The target is bacterial large ribosomal subunit protein uL22.

Target sequence: MTATAALRHLRMSPRKLRPLCNEVRGKKVGDAVSFLMACRRKAAVPLLKLVRSAVANADRKGGVDVDNLYIRELLCDQGVTMKRWLTRAKGSASPILKRSSHLKVVLDEFTQ

Starting nanobody, numbered sequentially along the chain: QVQLQESGGGLVQAGGSLRLSCAASGNIRSANDRGWYRQAPGKEREFVAAILSSGRIYYADSVKGRFTISRDNAKNTVYLQMNSLKPEDTAVYYCASIPLLYWGQGTQVTVSS

Computed backbone of the complex, before any changes:
Amino acid sequence: MTATAALRHLRMSPRKLRPLCNEVRGKKVGDAVSFLMACRRKAAVPLLKLVRSAVANADRKGGVDVDNLYIRELLCDQGVTMKRWLTRAKGSASPILKRSSHLKVVLDEFTQ
Amino acid sequence: QVQLQESGGGLVQAGGSLRLSCAASGNIRSANDRGWYRQAPGKEREFVAAILSSGRIYYADSVKGRFTISRDNAKNTVYLQMNSLKPEDTAVYYCASIPLLYWGQGTQVTVSS
């Protein structure tokens, strides 16, 4: 039984996201949701949204015990990095890198 | 479908204690993992505590050491013991099933100075 969700073009660096992904990968969704909700880090917000979306997708399909779902896969890929800079007549600007990420989660049911 | 019933709210002086209850009934298949959330007027709803069917417990930093979550499986009831209450704890407290966040009706907790 598989349900998925994705968040593409997230304006957040993979370096902020991957530690939390590593913490929740393999966990039951109840543990993952609770951990992310208790977590104070900004990266927890989009990750929580992603997991909840996947759980809702699984629930919508029916025939699924959401208490028995776990995070089988959780991928955090680097997205497009954009350069921003400001050019002024008097000042100088250095490039500012705006990194992005793509997240994908795959849920499955535990089998006994 | 699951039904969640909160009780135990009320008015209490700062430093006091309250115990909230969350009873589950109906189709409780997806209500084994439960948590408490709260919403003060003009603020976003925030996480307070969760207790999972495995026994694992989570607390928000703002309530650690003051609040204790527990479960009575025979009654399908989750409790939140709130000690050393502060005016900042004033909010409507909601019980929810996790992870889908099916909500109860809420119970008001008011902490006066």
């Amino acid at each position: 039984m598989t349900a998925t969700a994705a968040l593409r073009h997230l304006r957040m660096s993979p370096r902020k996201l991957r530690p939390l992904c590593n913490e929740v990968r393999g966990k039951k969704v109840g543990d993952a949701v609770s951990f992310l909700m208790a977590c104070r880090r900004k990266a927890a917000v989009p990750l929580l949204k992603l997991v909840r979306s996947a759980v809702a997708n699984a629930d919508r399909k029916g025939g699924v015990d959401v208490d028995n779902l776990y995070i089988r896969e959780l991928l955090c890929d680097q997205g497009v990095t954009m350069k921003r800079w400001l050019t002024r007549a008097k000042g100088s600007a250095s490039p500012i890198l705006k990194r992005s990420s793509h997240l994908k989660v795959v849920l499955d049911e535990f089998t006994q | 479908q699951v039904q969640l019933q909160e009780s135990g709210g009320g008015l209490v002086q700062a430093g006091g204690s309250l115990r909230l209850s969350c009873a589950a009934s109906g189709n409780i298949r997806s209500a084994n993992d439960r948590g408490w959330y709260r919403q003060a007027p003009g603020k976003e709803r925030e996480f307070v505590a969760a207790i999972l069917s495995s026994g694992r417990i989570y607390y928000a930093d703002s309530v650690k050491g003051r609040f204790t979550i527990s479960r009575d499986n025979a009654k399908n009831t989750v409790y939140l013991q709130m000690n050393s209450l502060k005016p900042e704890d004033t909010a409507v407290y909601y019980c929810a099933s996790i992870p889908l966040l099916y909500w109860g009706q809420g119970t008001q907790v008011t902490v006066s100075s």

All structures and binding effects described here are computed predictions, not experimental observations.

The first variant carries S30R in CDR1 and is predicted to improve binding. The serine only brushes target V66 and D67, whereas the arginine forms a salt bridge with target D59. A long, positive side chain probably helps by reaching an acid that serine cannot. This variant becomes the baseline, the best design so far, on which further edits are made.

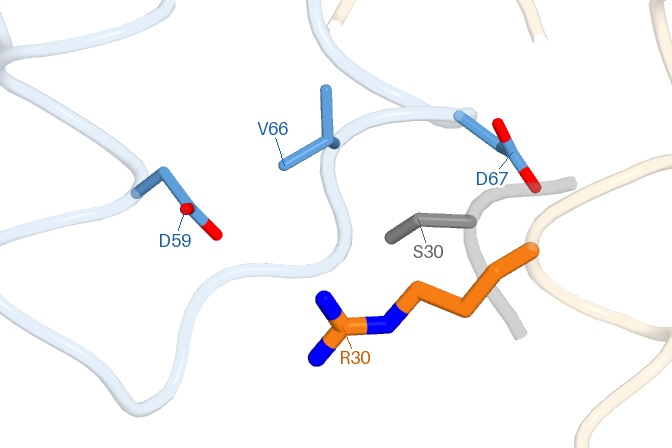
S30R beside target D59, V66 and D67, with the old side chain in gray, the new one in orange and target residues in blue. Here and below, any dashes link polar atoms that lie close in one sampled model; the text follows the consensus of the predictions, so the two can differ.

I98H in CDR3 ranks far worse than the baseline and is discarded. The isoleucine rests against target G30 and V33, while the histidine variant cannot be placed on the target with confidence. A polar ring may suit this nonpolar spot poorly, but there are no reliable new contacts to confirm that.

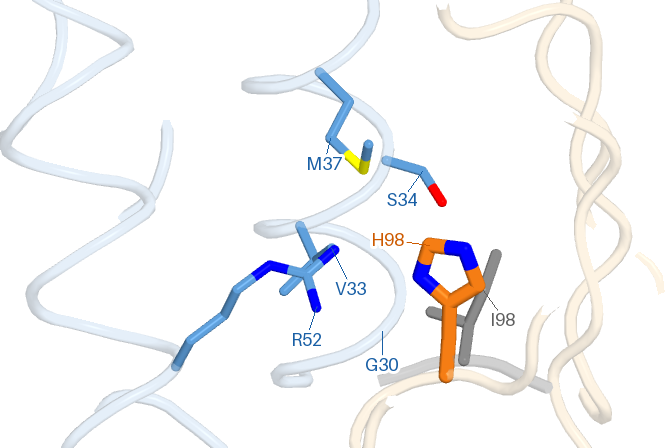
I98H with target G30, V33, S34, M37 and R52.

Together, D33S in CDR1 and L52P in CDR2 are predicted to be beneficial, and both enter the baseline. D33S removes a negative charge close to target D67, which plausibly relieves repulsion. The proline keeps the leucine's contacts with target G30 and D31 and adds S34. At target D31, a hydrogen bond from binder S54 replaces the salt bridge from binder R56. Neither edit can be credited alone.

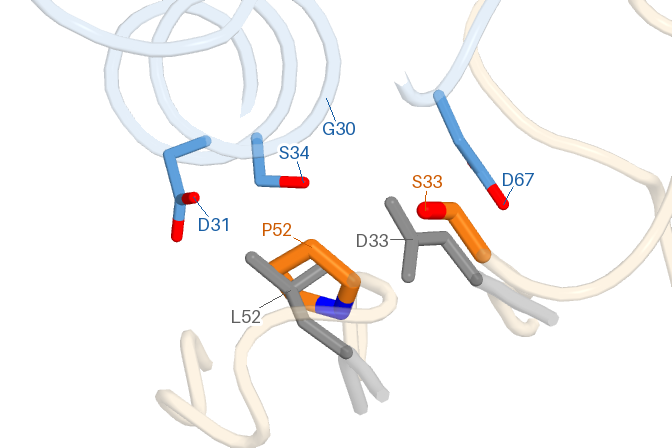
L52P and D33S with target G30, D31, S34 and D67.

Y59F in CDR2 is predicted to be neutral and is not kept. Either ring merely grazes target A38, so the tyrosine hydroxyl seems to contribute little. A new contact between binder I98 and target M37 brings no evident advantage.

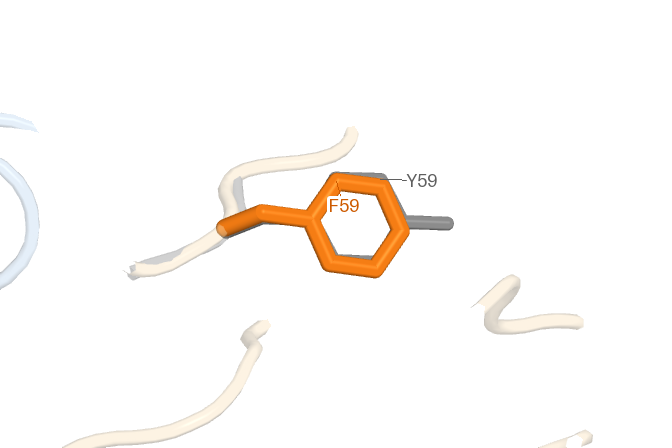
Y59F, with no target residue near enough to be drawn.

With L100I in CDR3, the ranking is essentially unchanged, and the leucine stays. Both isomers lie against target V55, D59 and V66, suggesting that this patch accepts either branching pattern in a hydrophobic side chain of this size.

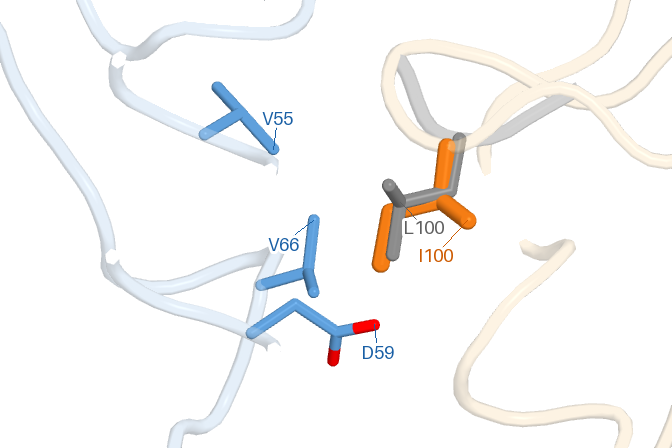
L100I with target V55, D59 and V66.

A50L in CDR2 is predicted to impair binding severely and is dropped. The leucine makes fuller contact with target S34 than the alanine does, but binder P52 loses target D31 and S34, and framework residue F47 loses target M37. The added bulk probably pushes its neighbors off the surface, so a local gain comes at a wider cost.

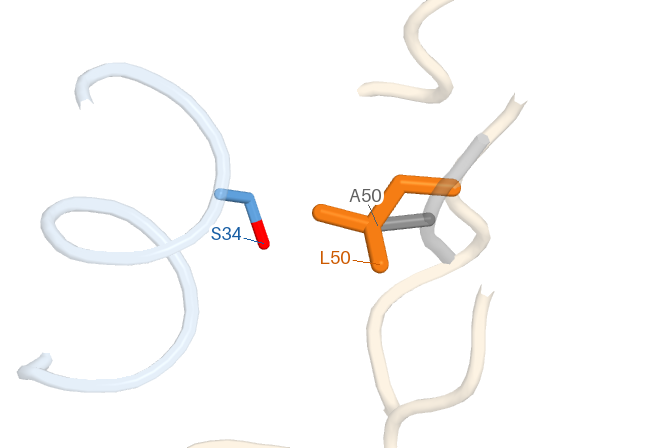
A50L with target S34.

The variant combining P52H in CDR2 with Y102N in CDR3 ranks far worse, leaving the baseline as it is. The histidine keeps target G30 and hydrogen-bonds to S34, but gives up the proline's contact with D31. Binder S54 also loses its hydrogen bond to that aspartate, although binder R56 regains its salt bridge. Y102N removes only a faint contact with target D59. The rearrangement of CDR2 looks the likelier cause, but the edits are not tested separately.

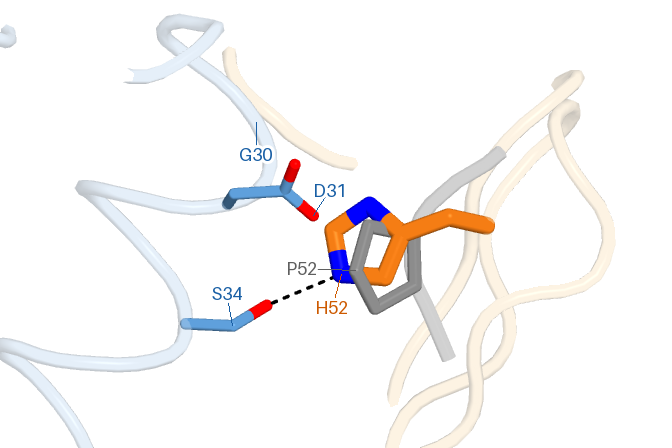
P52H with target G30, D31 and S34.

Pairing R56S in CDR2 with P99L in CDR3 is predicted to improve binding, and both edits are carried forward. The serine hydrogen-bonds to target D31, which the arginine hardly reaches in the baseline. The leucine retains target V29, V33 and V66 and trades V55 for G30. Binder I98 gains contact with target M37 and a backbone hydrogen bond to target R52, while binder D61 loses its salt bridge to target R40. The benefit could come from the short hydrogen-bond donor, a better hydrophobic fit of CDR3, or both.

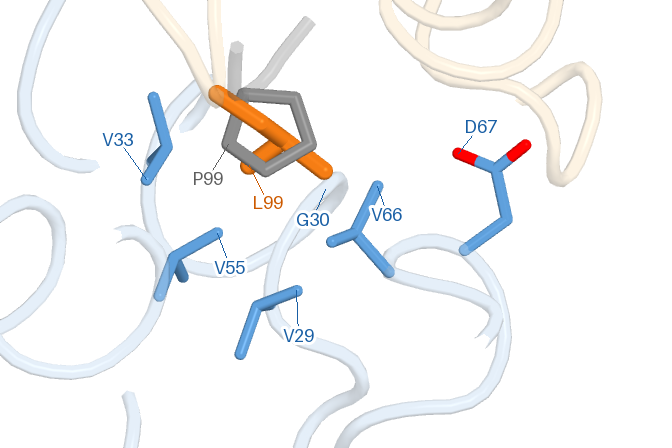
P99L with target V29, G30, V33, V55, V66 and D67.

R29S and N32R, both in CDR1, are jointly predicted to be neutral and are not adopted. Binder position 29 stays at the fringe of the interface. At position 32, the asparagine's hydrogen bond to target D67 gives way to salt bridges with target D65 and D67. New salt bridges need not bring a net gain, perhaps because charged groups must shed water to pair.

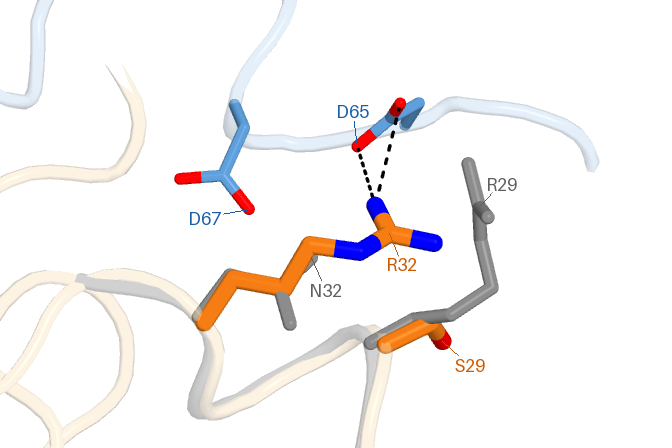
N32R and R29S with target D65 and D67.

S33A in CDR1 ranks level with the baseline, which keeps its serine. The serine skims target G30 and D67, and the alanine skims only D67. The hydroxyl appears dispensable, with either small, uncharged residue fitting beside the acid.

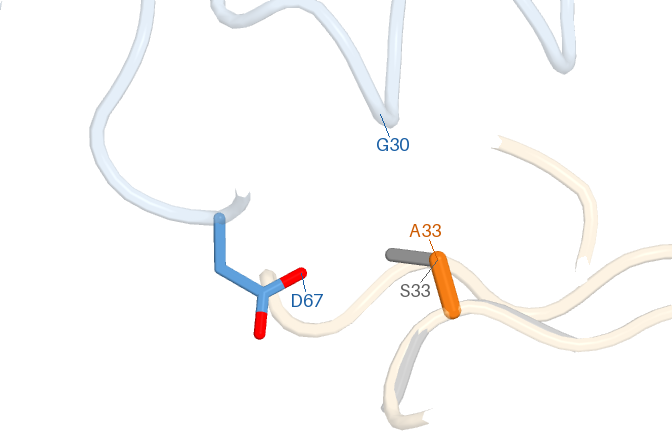
S33A with target G30 and D67.

N32H in CDR1 plus P52Q in CDR2 is predicted to be strongly deleterious, and neither edit is retained. The histidine loses the asparagine's hydrogen bond to target D67. The glutamine hydrogen-bonds to the side chain and backbone of target D31, but lacks the proline's contact with target S34, and binder S54 and S56 lose their own bonds to D31. It may be displacing a favorable serine network, though the loss in CDR1 could matter too.

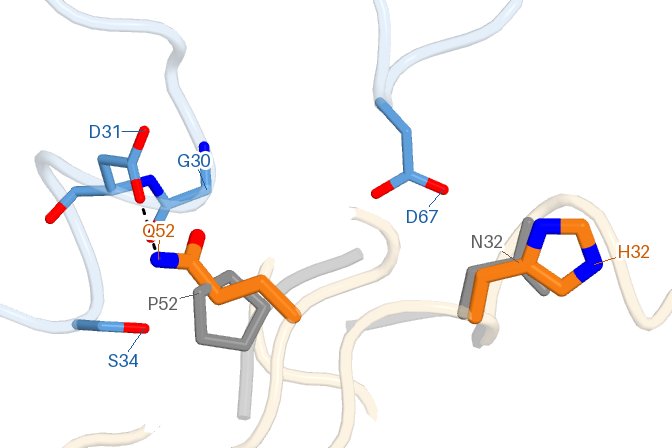
P52Q and N32H with target G30, D31, S34 and D67.

On its own, R29S leaves predicted binding about the same and is not kept. The arginine has only glancing contact with target D65, V66 and D67, and the serine with D67. Merely placing a positive charge near these acids seems to achieve little.

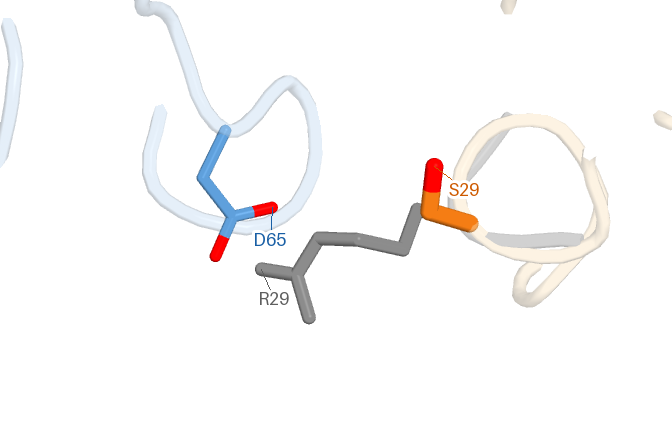
R29S with target D65.

A variant with R30M in CDR1 and L99F in CDR3 ranks worse and is set aside. Methionine still touches target D59 but cannot form the salt bridge. Phenylalanine adds target V55 to the leucine's contacts, yet binder L100 loses target V55 and D59, and binder L101 loses target R52. Both the missing charge and crowding by the ring are plausible causes.

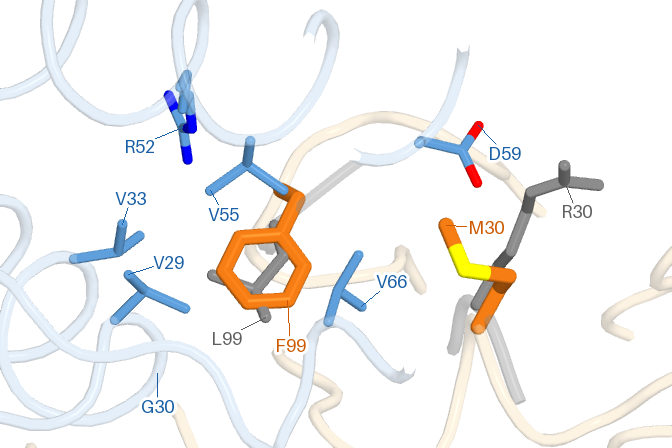
L99F and R30M with target V29, G30, V33, R52, V55, D59 and V66.

When L99F is paired with S33G in CDR1, the variant is predicted to impair binding, so the baseline stands. The glycine has no stable contact with the target. The ring again reaches target V55, while binder I98 loses target M37 and its backbone bond to target R52, and binder S53 loses a hydrogen bond to target D67. Disturbed CDR3 contacts in both phenylalanine variants point to the ring, although glycine's flexibility may contribute.

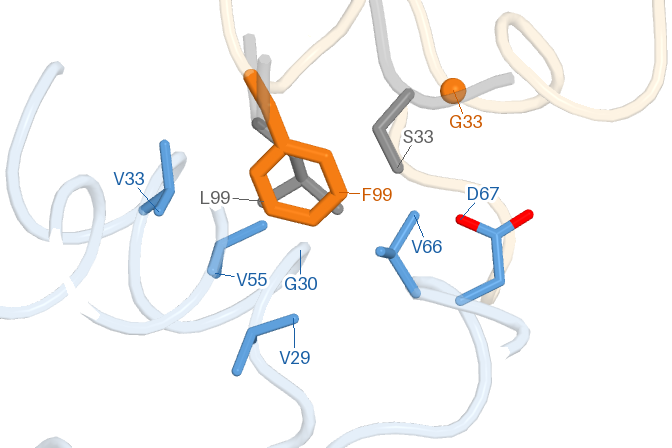
L99F and S33G with target V29, G30, V33, V55, V66 and D67.

Y58V in CDR2 with L99Y in CDR3 is predicted to be deleterious and is rejected. The valine touches target S34, M37 and A38, giving up contact with F35 and a hydrogen bond to D31. The new tyrosine adds target V55 and hydrogen bonds to target D67 and the G30 backbone. However, binder N32 loses its bond to D67, and binder Y37 and F47 lose target M37 and A38, respectively. An aromatic residue at position 99 again coincides with losses elsewhere, though its effect is not isolated.

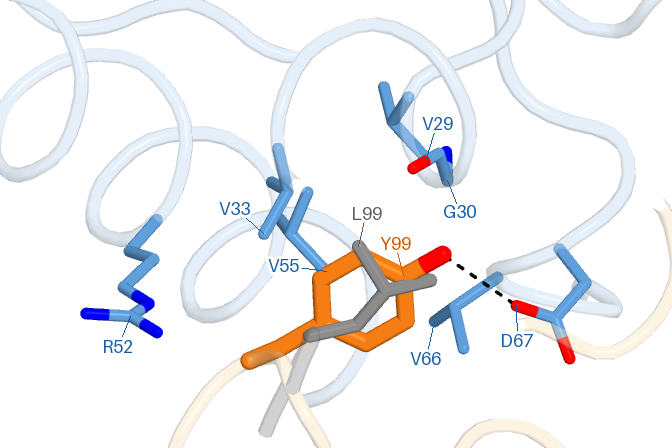
L99Y with target V29, G30, V33, V55, V66 and D67.

For Y58R in CDR2 with L101E in CDR3, the prediction is neutral, and neither edit is taken up. The arginine forms a salt bridge with target D31, and the glutamate forms one with target R52, which the leucine simply lies against. The arginine also approaches the positive target K27, and binder S54 and S56 lose their side-chain bonds to D31. These gains and costs may cancel.

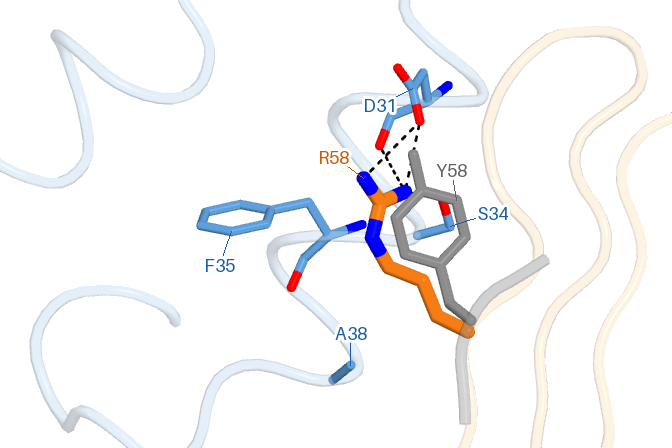
Y58R with target D31, S34, F35 and A38.

Y58G combined with L101Y ranks worse and is discarded. Glycine makes a backbone hydrogen bond to target S34, but has no side chain to cover target S34 and F35 or bond to D31. Binder S54 and S56 lose their bonds to D31 as well, and the new tyrosine meets target R52 more loosely than the leucine does. Reduced packing at either edited site could explain the result.

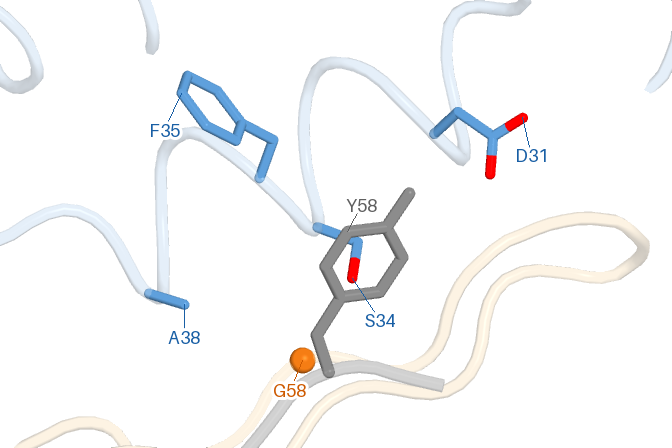
Y58G with target D31, S34, F35 and A38.

Y58E alone is predicted to be neutral, so the tyrosine remains. The glutamate loses the hydrogen bond to target D31, but still covers target S34 and F35 and adds A38. Tolerance of an acid here suggests that covering this surface matters more than aromaticity or charge.

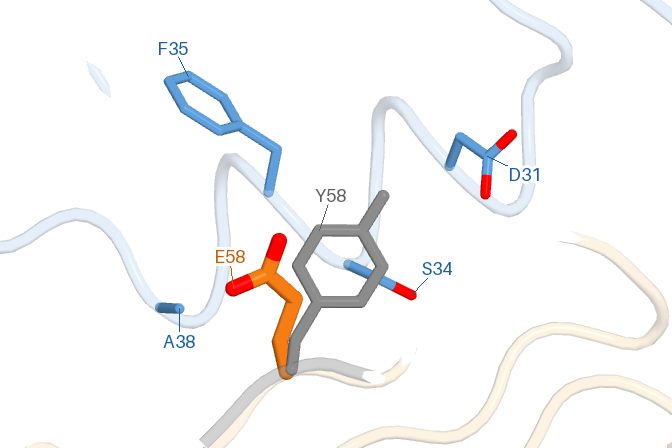
Y58E with target D31, S34, F35 and A38.

The best design overall carries S30R, D33S, L52P, R56S and P99L. It ranks far better than the starting nanobody, and its interface is predicted with confidence.

Final sequence: QVQLQESGGGLVQAGGSLRLSCAASGNIRRANSRGWYRQAPGKEREFVAAIPSSGSIYYADSVKGRFTISRDNAKNTVYLQMNSLKPEDTAVYYCASILLLYWGQGTQVTVSS

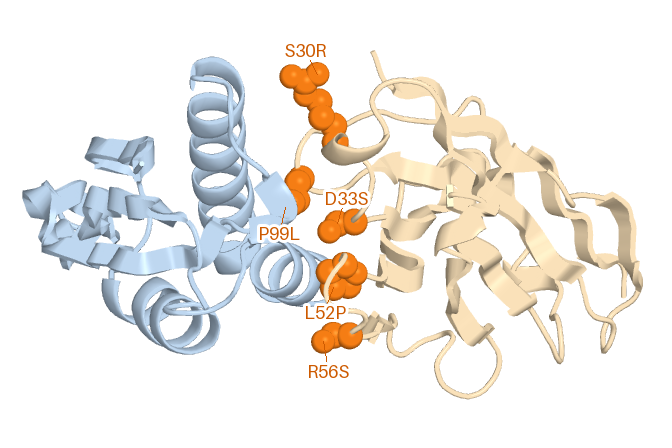
The final complex, with the target in pale blue, the binder in pale orange and side chains that differ from the start as orange spheres.

Against this target, the predictions favor an aliphatic CDR3 supported by polar contacts to nearby acids. Binder I98, L99 and L100 cover the patch formed by target V29, V33, M37, V55 and V66, with isoleucine also accepted at position 100. Binder L101 lies against target R52, and framework Y37 and F47 cover the area around target M37 and A38.

Around this core, the favored binder has arginine at 30 for target D59, N32 and S53 for target D67, and serines at 54 and 56 for target D31. It also has a small, uncharged residue at 33, alanine at 50, proline at 52, and a side chain at 58 long enough to cover target S34 and F35.

The predictions argue most directly against histidine at binder position 98 and leucine's bulk at 50. From paired edits only, they also disfavor histidine or glutamine at 52, aromatic rings at 99 and glycine at 58. An added contact or salt bridge is not expected to help if it displaces the contacts its neighbors already make.